The starting design was a nanobody of 122 residues, set against a mostly helical patch of a hemerythrin domain-containing protein from Pseudobdellovibrionaceae. All structures and binding effects described here were inferred by computation, not observed.

Target sequence: MKYTNVLIEDHEALRKLMKQVKSARLAPAKKEKALKLFFDLLDSHTEAEEMSLYKIRKENEWLRPDILEGLQEHRIAEELMAKIKRTKKRDLREAKIKVLCDYVKHHLDEEEEKLFPHFEKTISATQSKKLQKMYLAIREKTQKHQTEISHGAL

Starting design: EVQLQASGGGFVQPGGSLRLSCAASGSLSGVESIGWFRQAPGKEREFVSAISLSRSGTSYYADSVKGRFTISRDNSKNTVYLQMNSLRAEDTATYYCAPKYKYTKDRPDFYWGQGTQVTVSS

The predicted pose of the binder on its target:
Amino acid sequence: MKYTNVLIEDHEALRKLMKQVKSARLAPAKKEKALKLFFDLLDSHTEAEEMSLYKIRKENEWLRPDILEGLQEHRIAEELMAKIKRTKKRDLREAKIKVLCDYVKHHLDEEEEKLFPHFEKTISATQSKKLQKMYLAIREKTQKHQTEISHGAL
Amino acid sequence: EVQLQASGGGFVQPGGSLRLSCAASGSLSGVESIGWFRQAPGKEREFVSAISLSRSGTSYYADSVKGRFTISRDNSKNTVYLQMNSLRAEDTATYYCAPKYKYTKDRPDFYWGQGTQVTVSS
Repeated sequence: MKYTNVLIEDHEALRKLMKQVKSARLAPAKKEKALKLFFDLLDSHTEAEEMSLYKIRKENEWLRPDILEGLQEHRIAEELMAKIKRTKKRDLREAKIKVLCDYVKHHLDEEEEKLFPHFEKTISATQSKKLQKMYLAIREKTQKHQTEISHGAL
Repeated sequence: EVQLQASGGGFVQPGGSLRLSCAASGSLSGVESIGWFRQAPGKEREFVSAISLSRSGTSYYADSVKGRFTISRDNSKNTVYLQMNSLRAEDTATYYCAPKYKYTKDRPDFYWGQGTQVTVSS
């Protein structure tokens, strides 16, 4: 499977969670569970992407501007997540969640429509395979930690 | 929709110079920059240089070619040049040019084409 398809699969998982978080139909407890899963996946995805795909900014000035923009978007998403976590008023919290979801959607769409296609055309298969391995290793580490927390009282 | 054709390669001795051309057919509308890449036999394609088509015309270079290569475009904006000076044996490769799009609603349809051969040898 191509490295960018692995990234897009994680993007689709994020989109599914954002739909659940914004659902008018889900019970509040289920929406809070979806929000935690969304935050966990977003954190692990952005960290893994920064340590893999985004590293090419140092050697590839052609893709560097797009990657620098993506880095700033990751920092903003992290700030919004932190603000949501410390917001107690329900209506204000929901507004912040909506803004985060709209922002993340824009970020994911831009990567898939611009960065990934140019990455696929310009980066060698050997380098792409290395970056995929780095990405998956970091994603697996975070997934293992989440599974251990979930099963830790067993 | 845009097609780019690289030309101007040839045989040159070390220390020599060549000027490559990247000519566009079709519209450059929606193209953010044009980049040069090269591939030597048995090696992976690598980035060489790029130029933004914005008013600033910002140029980018791989470390291996900085100070020796200069990218430019003419006033018509349909042709990009790569001036290669102080050529070395390791510059021997097929050179390609490619567009970088501002955005696409569908996947951009570009292909590397035939490229132009640069051979640097005594």

Residues are numbered sequentially along each chain, not by an antibody scheme. The binder gathered Ser33, Phe37, Phe47, Ala50 and Lys100 around target Trp62, so framework and loops shared the interface. Its CDR3 ran along the target helix bearing Glu113, His118, Glu120 and Lys121, while framework Trp112 rested against target Thr122. Each variant was made from the template, the best design up to that point.

With glutamate in place of Ser33, the prediction was weaker binding. This CDR1 serine had hydrogen-bonded to target Trp62, whereas the variant could not be placed reliably on the target. A larger, charged side chain may have been hard to accommodate beside the indole ring in this template.

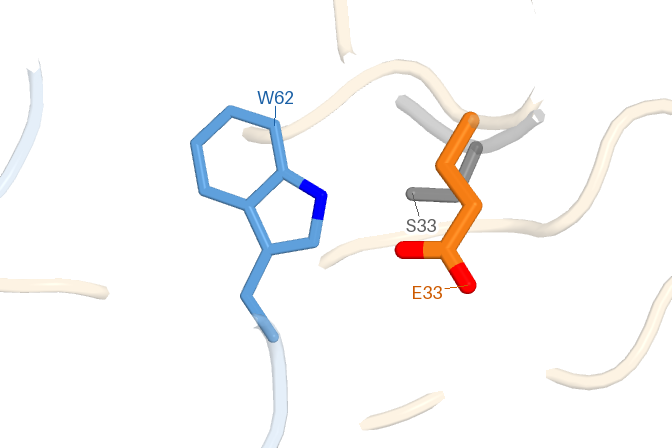
Glutamate in place of Ser33 near target Trp62, with the old side chain gray, the new one orange and the target's residues blue. Each close-up shows one of several predicted models, with close polar atoms joined by dashes; the discussion ignores those that don't recur across predictions.

Carrying alanine in place of Pro108, the binder was predicted to bind about as well as the template. Neither residue kept up a contact with the target from this CDR3 position, although the backbone of binder Phe110 gained a hydrogen bond to target Lys121. The template stayed as it was.

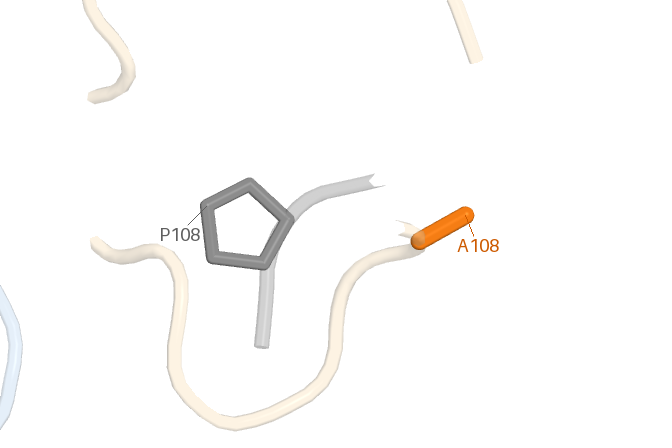
Alanine in place of Pro108, with the old binder laid onto the new pose and no target residue near enough to draw.

When asparagine in place of Lys100 and aspartate in place of Thr104 were modeled together, the complex was destabilized. Binder Lys100 had lain against target Trp62 and His118, hydrogen-bonded to the Trp62 backbone and formed a salt bridge with Asp66. Binder Thr104 had hydrogen-bonded to the backbone of target Glu113. No dependable pose emerged for the variant. Removing a positive charge and adding a negative one near these acidic residues probably hurt, but the effects could not be separated.

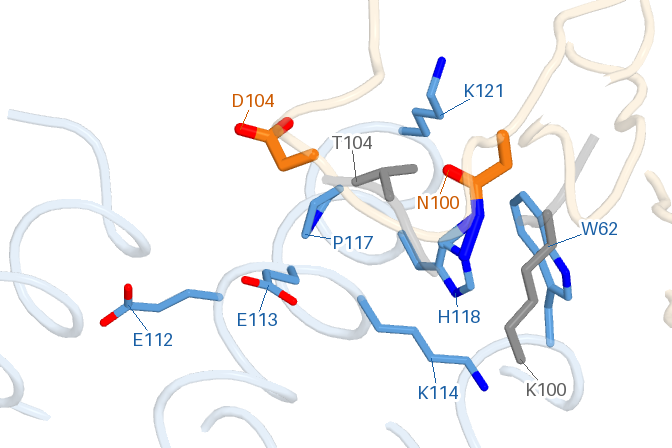
Asparagine in place of Lys100 and aspartate in place of Thr104, with target residues including Trp62, Glu113 and His118.

Glycine in place of both Arg55 and Thr104 was expected to weaken binding. Arg55, in CDR2, had made no lasting contact, while Thr104 had supplied the hydrogen bond to target Glu113. The variant's position on the target was uncertain. Glycine removes the side chain and frees the backbone, so either loop may have become less ordered.

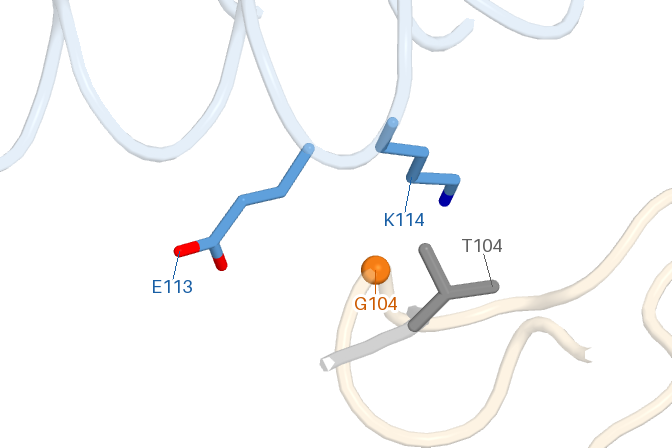
Glycine in place of Thr104, beside target Glu113 and Lys114.

Carrying methionine in place of Lys100 and glutamate in place of Phe110, the binder was predicted to bind worse than the template. Methionine resembles the hydrocarbon stem of lysine but cannot form its salt bridge with target Asp66. Glutamate, in turn, lacks the ring that had rested on target Lys121. Either loss could have mattered, and without a trustworthy pose the new contacts remained unknown.

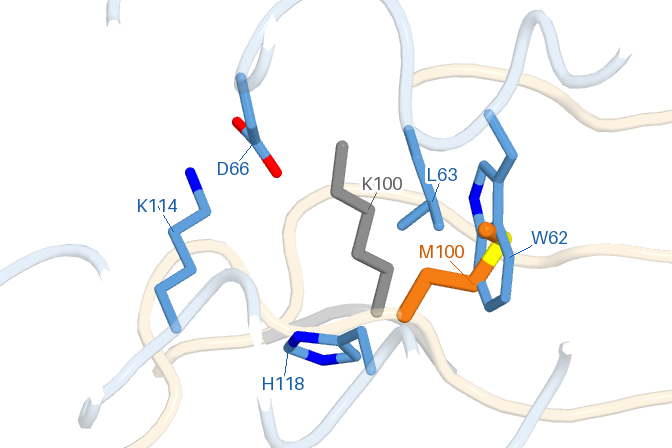
Methionine in place of Lys100, laid onto the earlier design's pose among target Trp62, Leu63, Asp66, Lys114 and His118.

When tyrosine in place of Phe110 was modeled, the complex was destabilized. Only a hydroxyl had been added to the ring lying against target Lys121, yet the binder no longer settled into a clear position. A hydroxyl is costly to bury without a partner, so the site may have disfavored the added polarity or length.

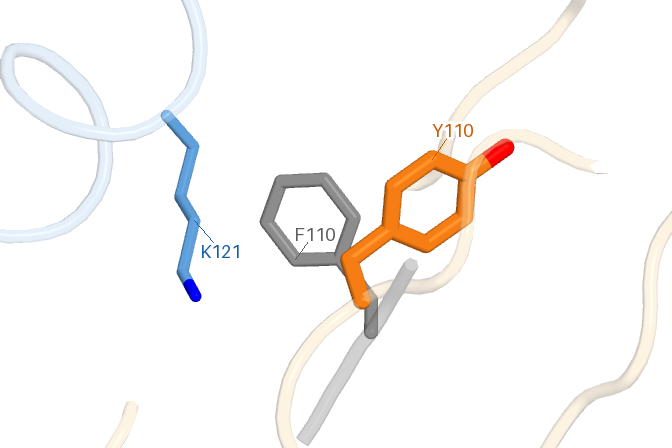
Tyrosine in place of Phe110, beside target Lys121.

For asparagine in place of Thr104 together with isoleucine in place of Phe110, the prediction was weaker binding. The old residues had engaged target Glu113 and Lys121, respectively, but the variant's pose was too uncertain to show what replaced those contacts. Asparagine alters hydrogen-bond geometry and isoleucine branches close to the backbone, and either might have fitted poorly.

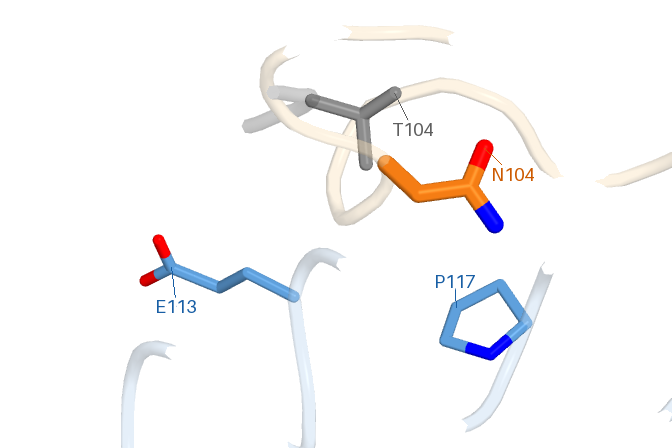
Asparagine in place of Thr104, near target Glu113 and Pro117.

Carrying lysine in place of Tyr103, the binder was computed to bind much like the template. The tyrosine had no stable partner, and the lysine only grazed target Glu113. Opposite charges had come close without forming a salt bridge, and the starting design remained the template.

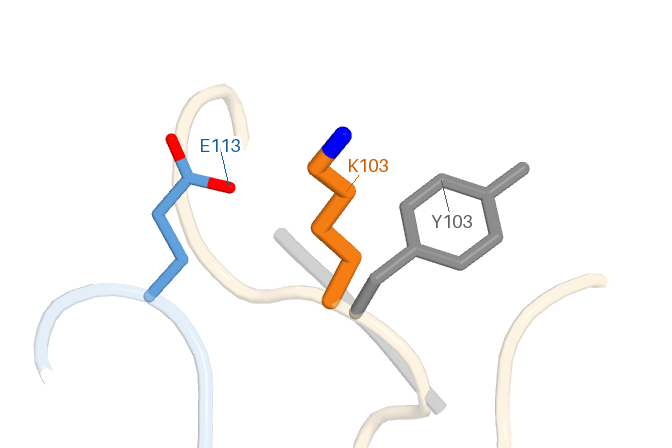
Lysine in place of Tyr103, near target Glu113.

When lysine in place of Tyr103 and valine in place of Thr104 were modeled together, the complex was stabilized. Lys103 now lay against target Glu113 and formed a salt bridge with it. Val104 made a backbone-to-backbone hydrogen bond with that glutamate and rested on target Pro117. Elsewhere, binder Trp112 gained contact with target Lys121, and binder Glu44 lost its hydrogen bond to target Thr126.

Valine has nearly the shape of threonine, with a methyl for the hydroxyl, which plausibly suited the nonpolar proline ring. Since the lysine alone had been neutral, the valine made the difference, whether by itself or by helping the lysine engage. Both substitutions entered the template.

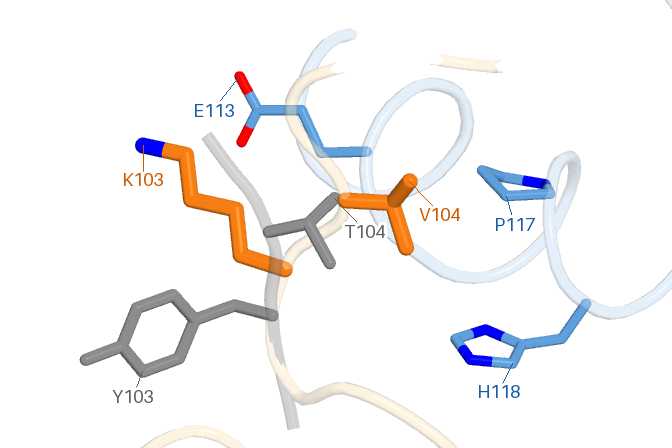
Lysine in place of Tyr103 and valine in place of Thr104, with target Glu113, Pro117 and His118.

Leucine in place of Phe110 was expected to strengthen binding. Phenylalanine had leaned only on target Lys121, whereas leucine fitted against Pro117, His118 and Lys121. Binder Arg107 also came against target Ile8 and Glu112, and binder Asp109 formed a salt bridge with target Lys2. The smaller, forked side chain seemed to nestle between turns of the helix better than a flat ring, and it was carried forward.

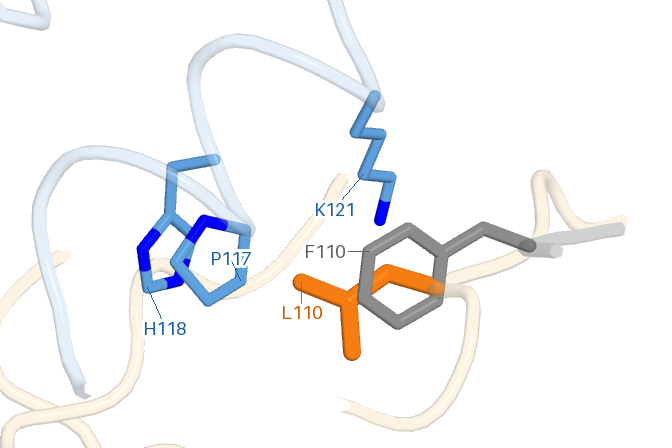
Leucine in place of Phe110, with target Pro117, His118 and Lys121.

Carrying tyrosine in place of Ser52 and phenylalanine in place of Leu110, the binder was predicted to bind worse than the template. In CDR2, the serine had held no regular contact and the tyrosine merely brushed target Pro65. Phenylalanine kept target Lys121 but gave up Pro117 and His118. The recently gained contacts of binder Arg107 and Asp109 also vanished, although binder Trp112 regained target Thr122. The return to phenylalanine was the likelier cause, given the preceding variant, but the tyrosine's effect was not isolated.

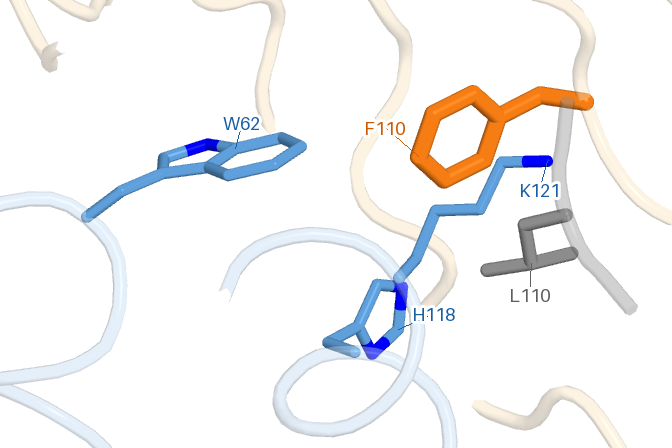
Phenylalanine in place of Leu110, with the old binder laid onto the new pose near target Trp62, His118 and Lys121.

When glutamate in place of Ser33 and alanine in place of Pro108 were modeled together, the complex was stabilized. The direct contacts did not explain this: Glu33 lost the serine's hydrogen bond and only skimmed target Trp62, while Ala108 found no consistent partner. Elsewhere, binder Ala50 settled against target Trp62, binder Arg107 traded its contacts with target Ile8 and Glu112 for a salt bridge with Glu120, and the binder's Leu110 backbone hydrogen-bonded to target Lys121. Binder Asp109 lost its bridge to target Lys2.

The same backbone bond had appeared with Ala108 alone, suggesting that removing the proline let CDR3 adjust. Yet in the starting design that substitution had been neutral and Glu33 unfavorable, so their effects apparently depended on each other or on the altered CDR3. Both joined the template.

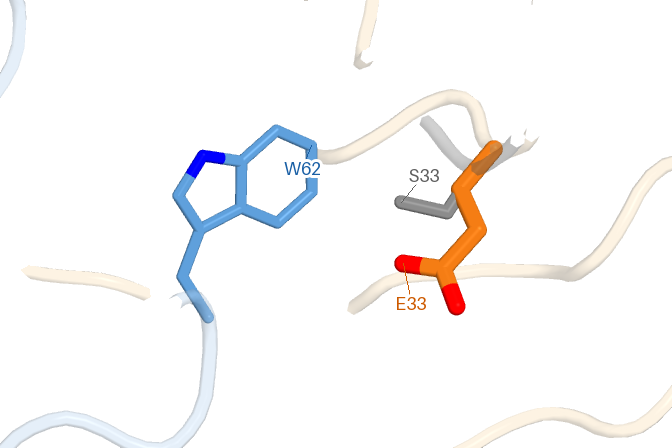
Glutamate in place of Ser33, beside target Trp62.

With valine in place of Ile34 and phenylalanine in place of Leu110, the prediction was weaker binding. Shortening the CDR1 residue removed a faint contact with target Trp62. Phenylalanine lay against target His118 and Lys121 but lacked leucine's contact with Pro117 and its backbone hydrogen bond to Lys121. This agreed with a preference for leucine, though the valine may have contributed.

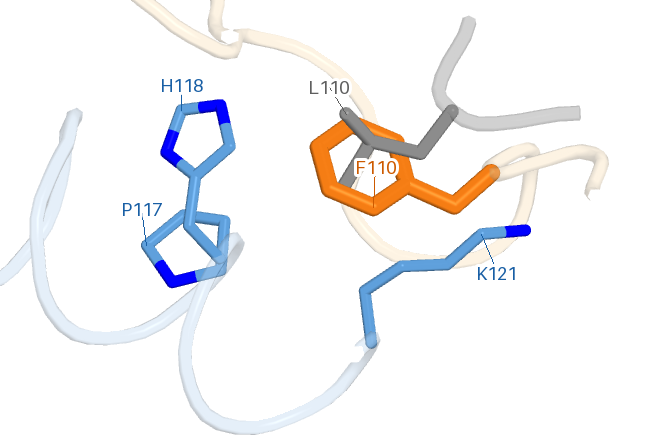
Phenylalanine in place of Leu110, with target Pro117, His118 and Lys121.

Carrying alanine in place of Pro99 and arginine in place of Lys100, the binder was predicted to bind far worse than the template. Pro99 had only lightly touched target Trp62 and His118, while Lys100 had lain against both and paired with target Asp66. The variant yielded no credible pose despite keeping the positive charge. Arginine's broad guanidinium group may not have fitted, or the proline may have been needed to shape the base of CDR3.

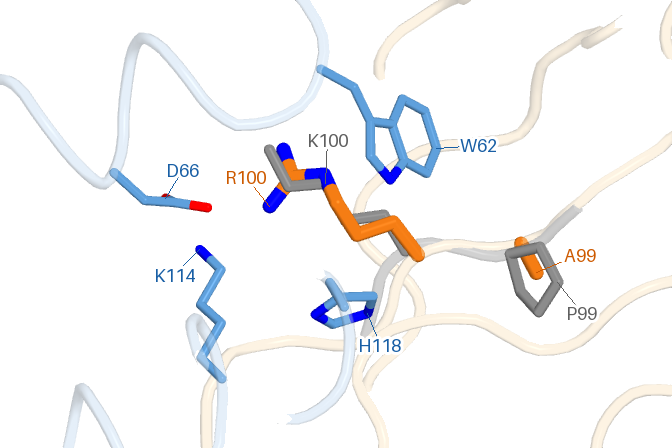
Alanine in place of Pro99 and arginine in place of Lys100, laid onto the earlier design's pose near target Trp62, Asp66, Lys114 and His118.

When leucine in place of Tyr101 was modeled, the complex was stabilized. Both residues hydrogen-bonded to target His118 through their backbone, so that contact did not require the aromatic ring. Binder Leu110 also regained contact with His118, which suggested that the smaller side chain let CDR3 sit more snugly on the helix. This substitution was kept.

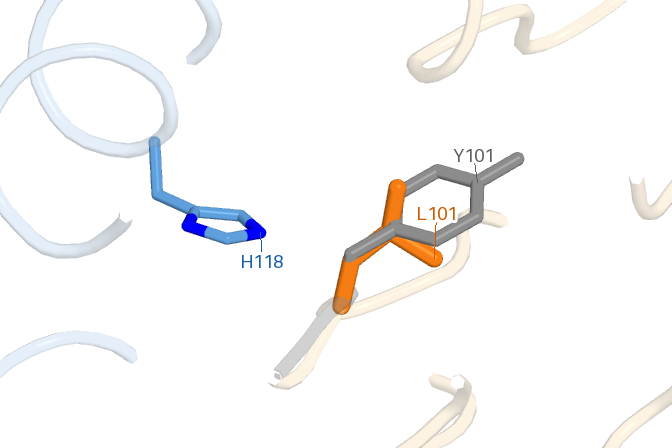
Leucine in place of Tyr101, beside target His118.

That variant was the best design overall, carrying Glu33, Leu101, Lys103, Val104, Ala108 and Leu110. It was predicted to bind far better than the starting design, and its interface was modeled with confidence.

Final design: EVQLQASGGGFVQPGGSLRLSCAASGSLSGVEEIGWFRQAPGKEREFVSAISLSRSGTSYYADSVKGRFTISRDNSKNTVYLQMNSLRAEDTATYYCAPKLKKVKDRADLYWGQGTQVTVSS

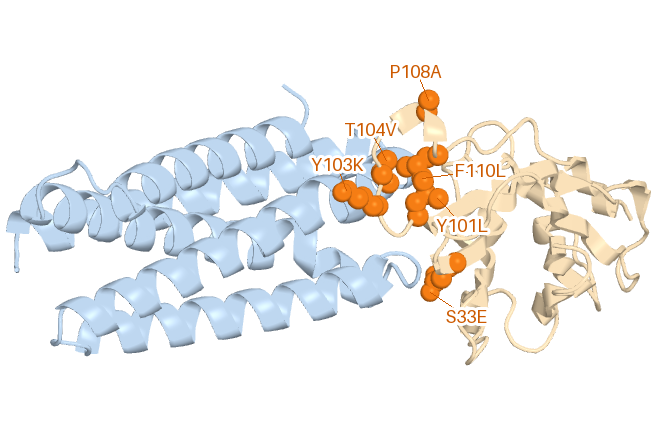
The whole final complex, with the target pale blue, the binder pale orange and the side chains that differ from the start as orange spheres.

Taken together, the predictions favored a binder that surrounded target Trp62 with Phe37, Phe47, Ala50 and Lys100, the lysine also reaching target Asp66. Along CDR3, they favored lysine at 103 facing target Glu113, accompanied by valine at 104 against target Pro117. They preferred leucine to the original aromatic residues at 101, whose backbone held target His118, and at 110, against target Pro117, His118 and Lys121. Binder Glu33 and Ala108 were favored only as a pair in the remodeled template, where binder Arg107 bridged to target Glu120. The choices to avoid were aromatic rings at 110 and, less certainly because they were tested only alongside other substitutions, replacements for Pro99 or Lys100, aspartate, asparagine or glycine at 104, and glutamate or isoleucine at 110.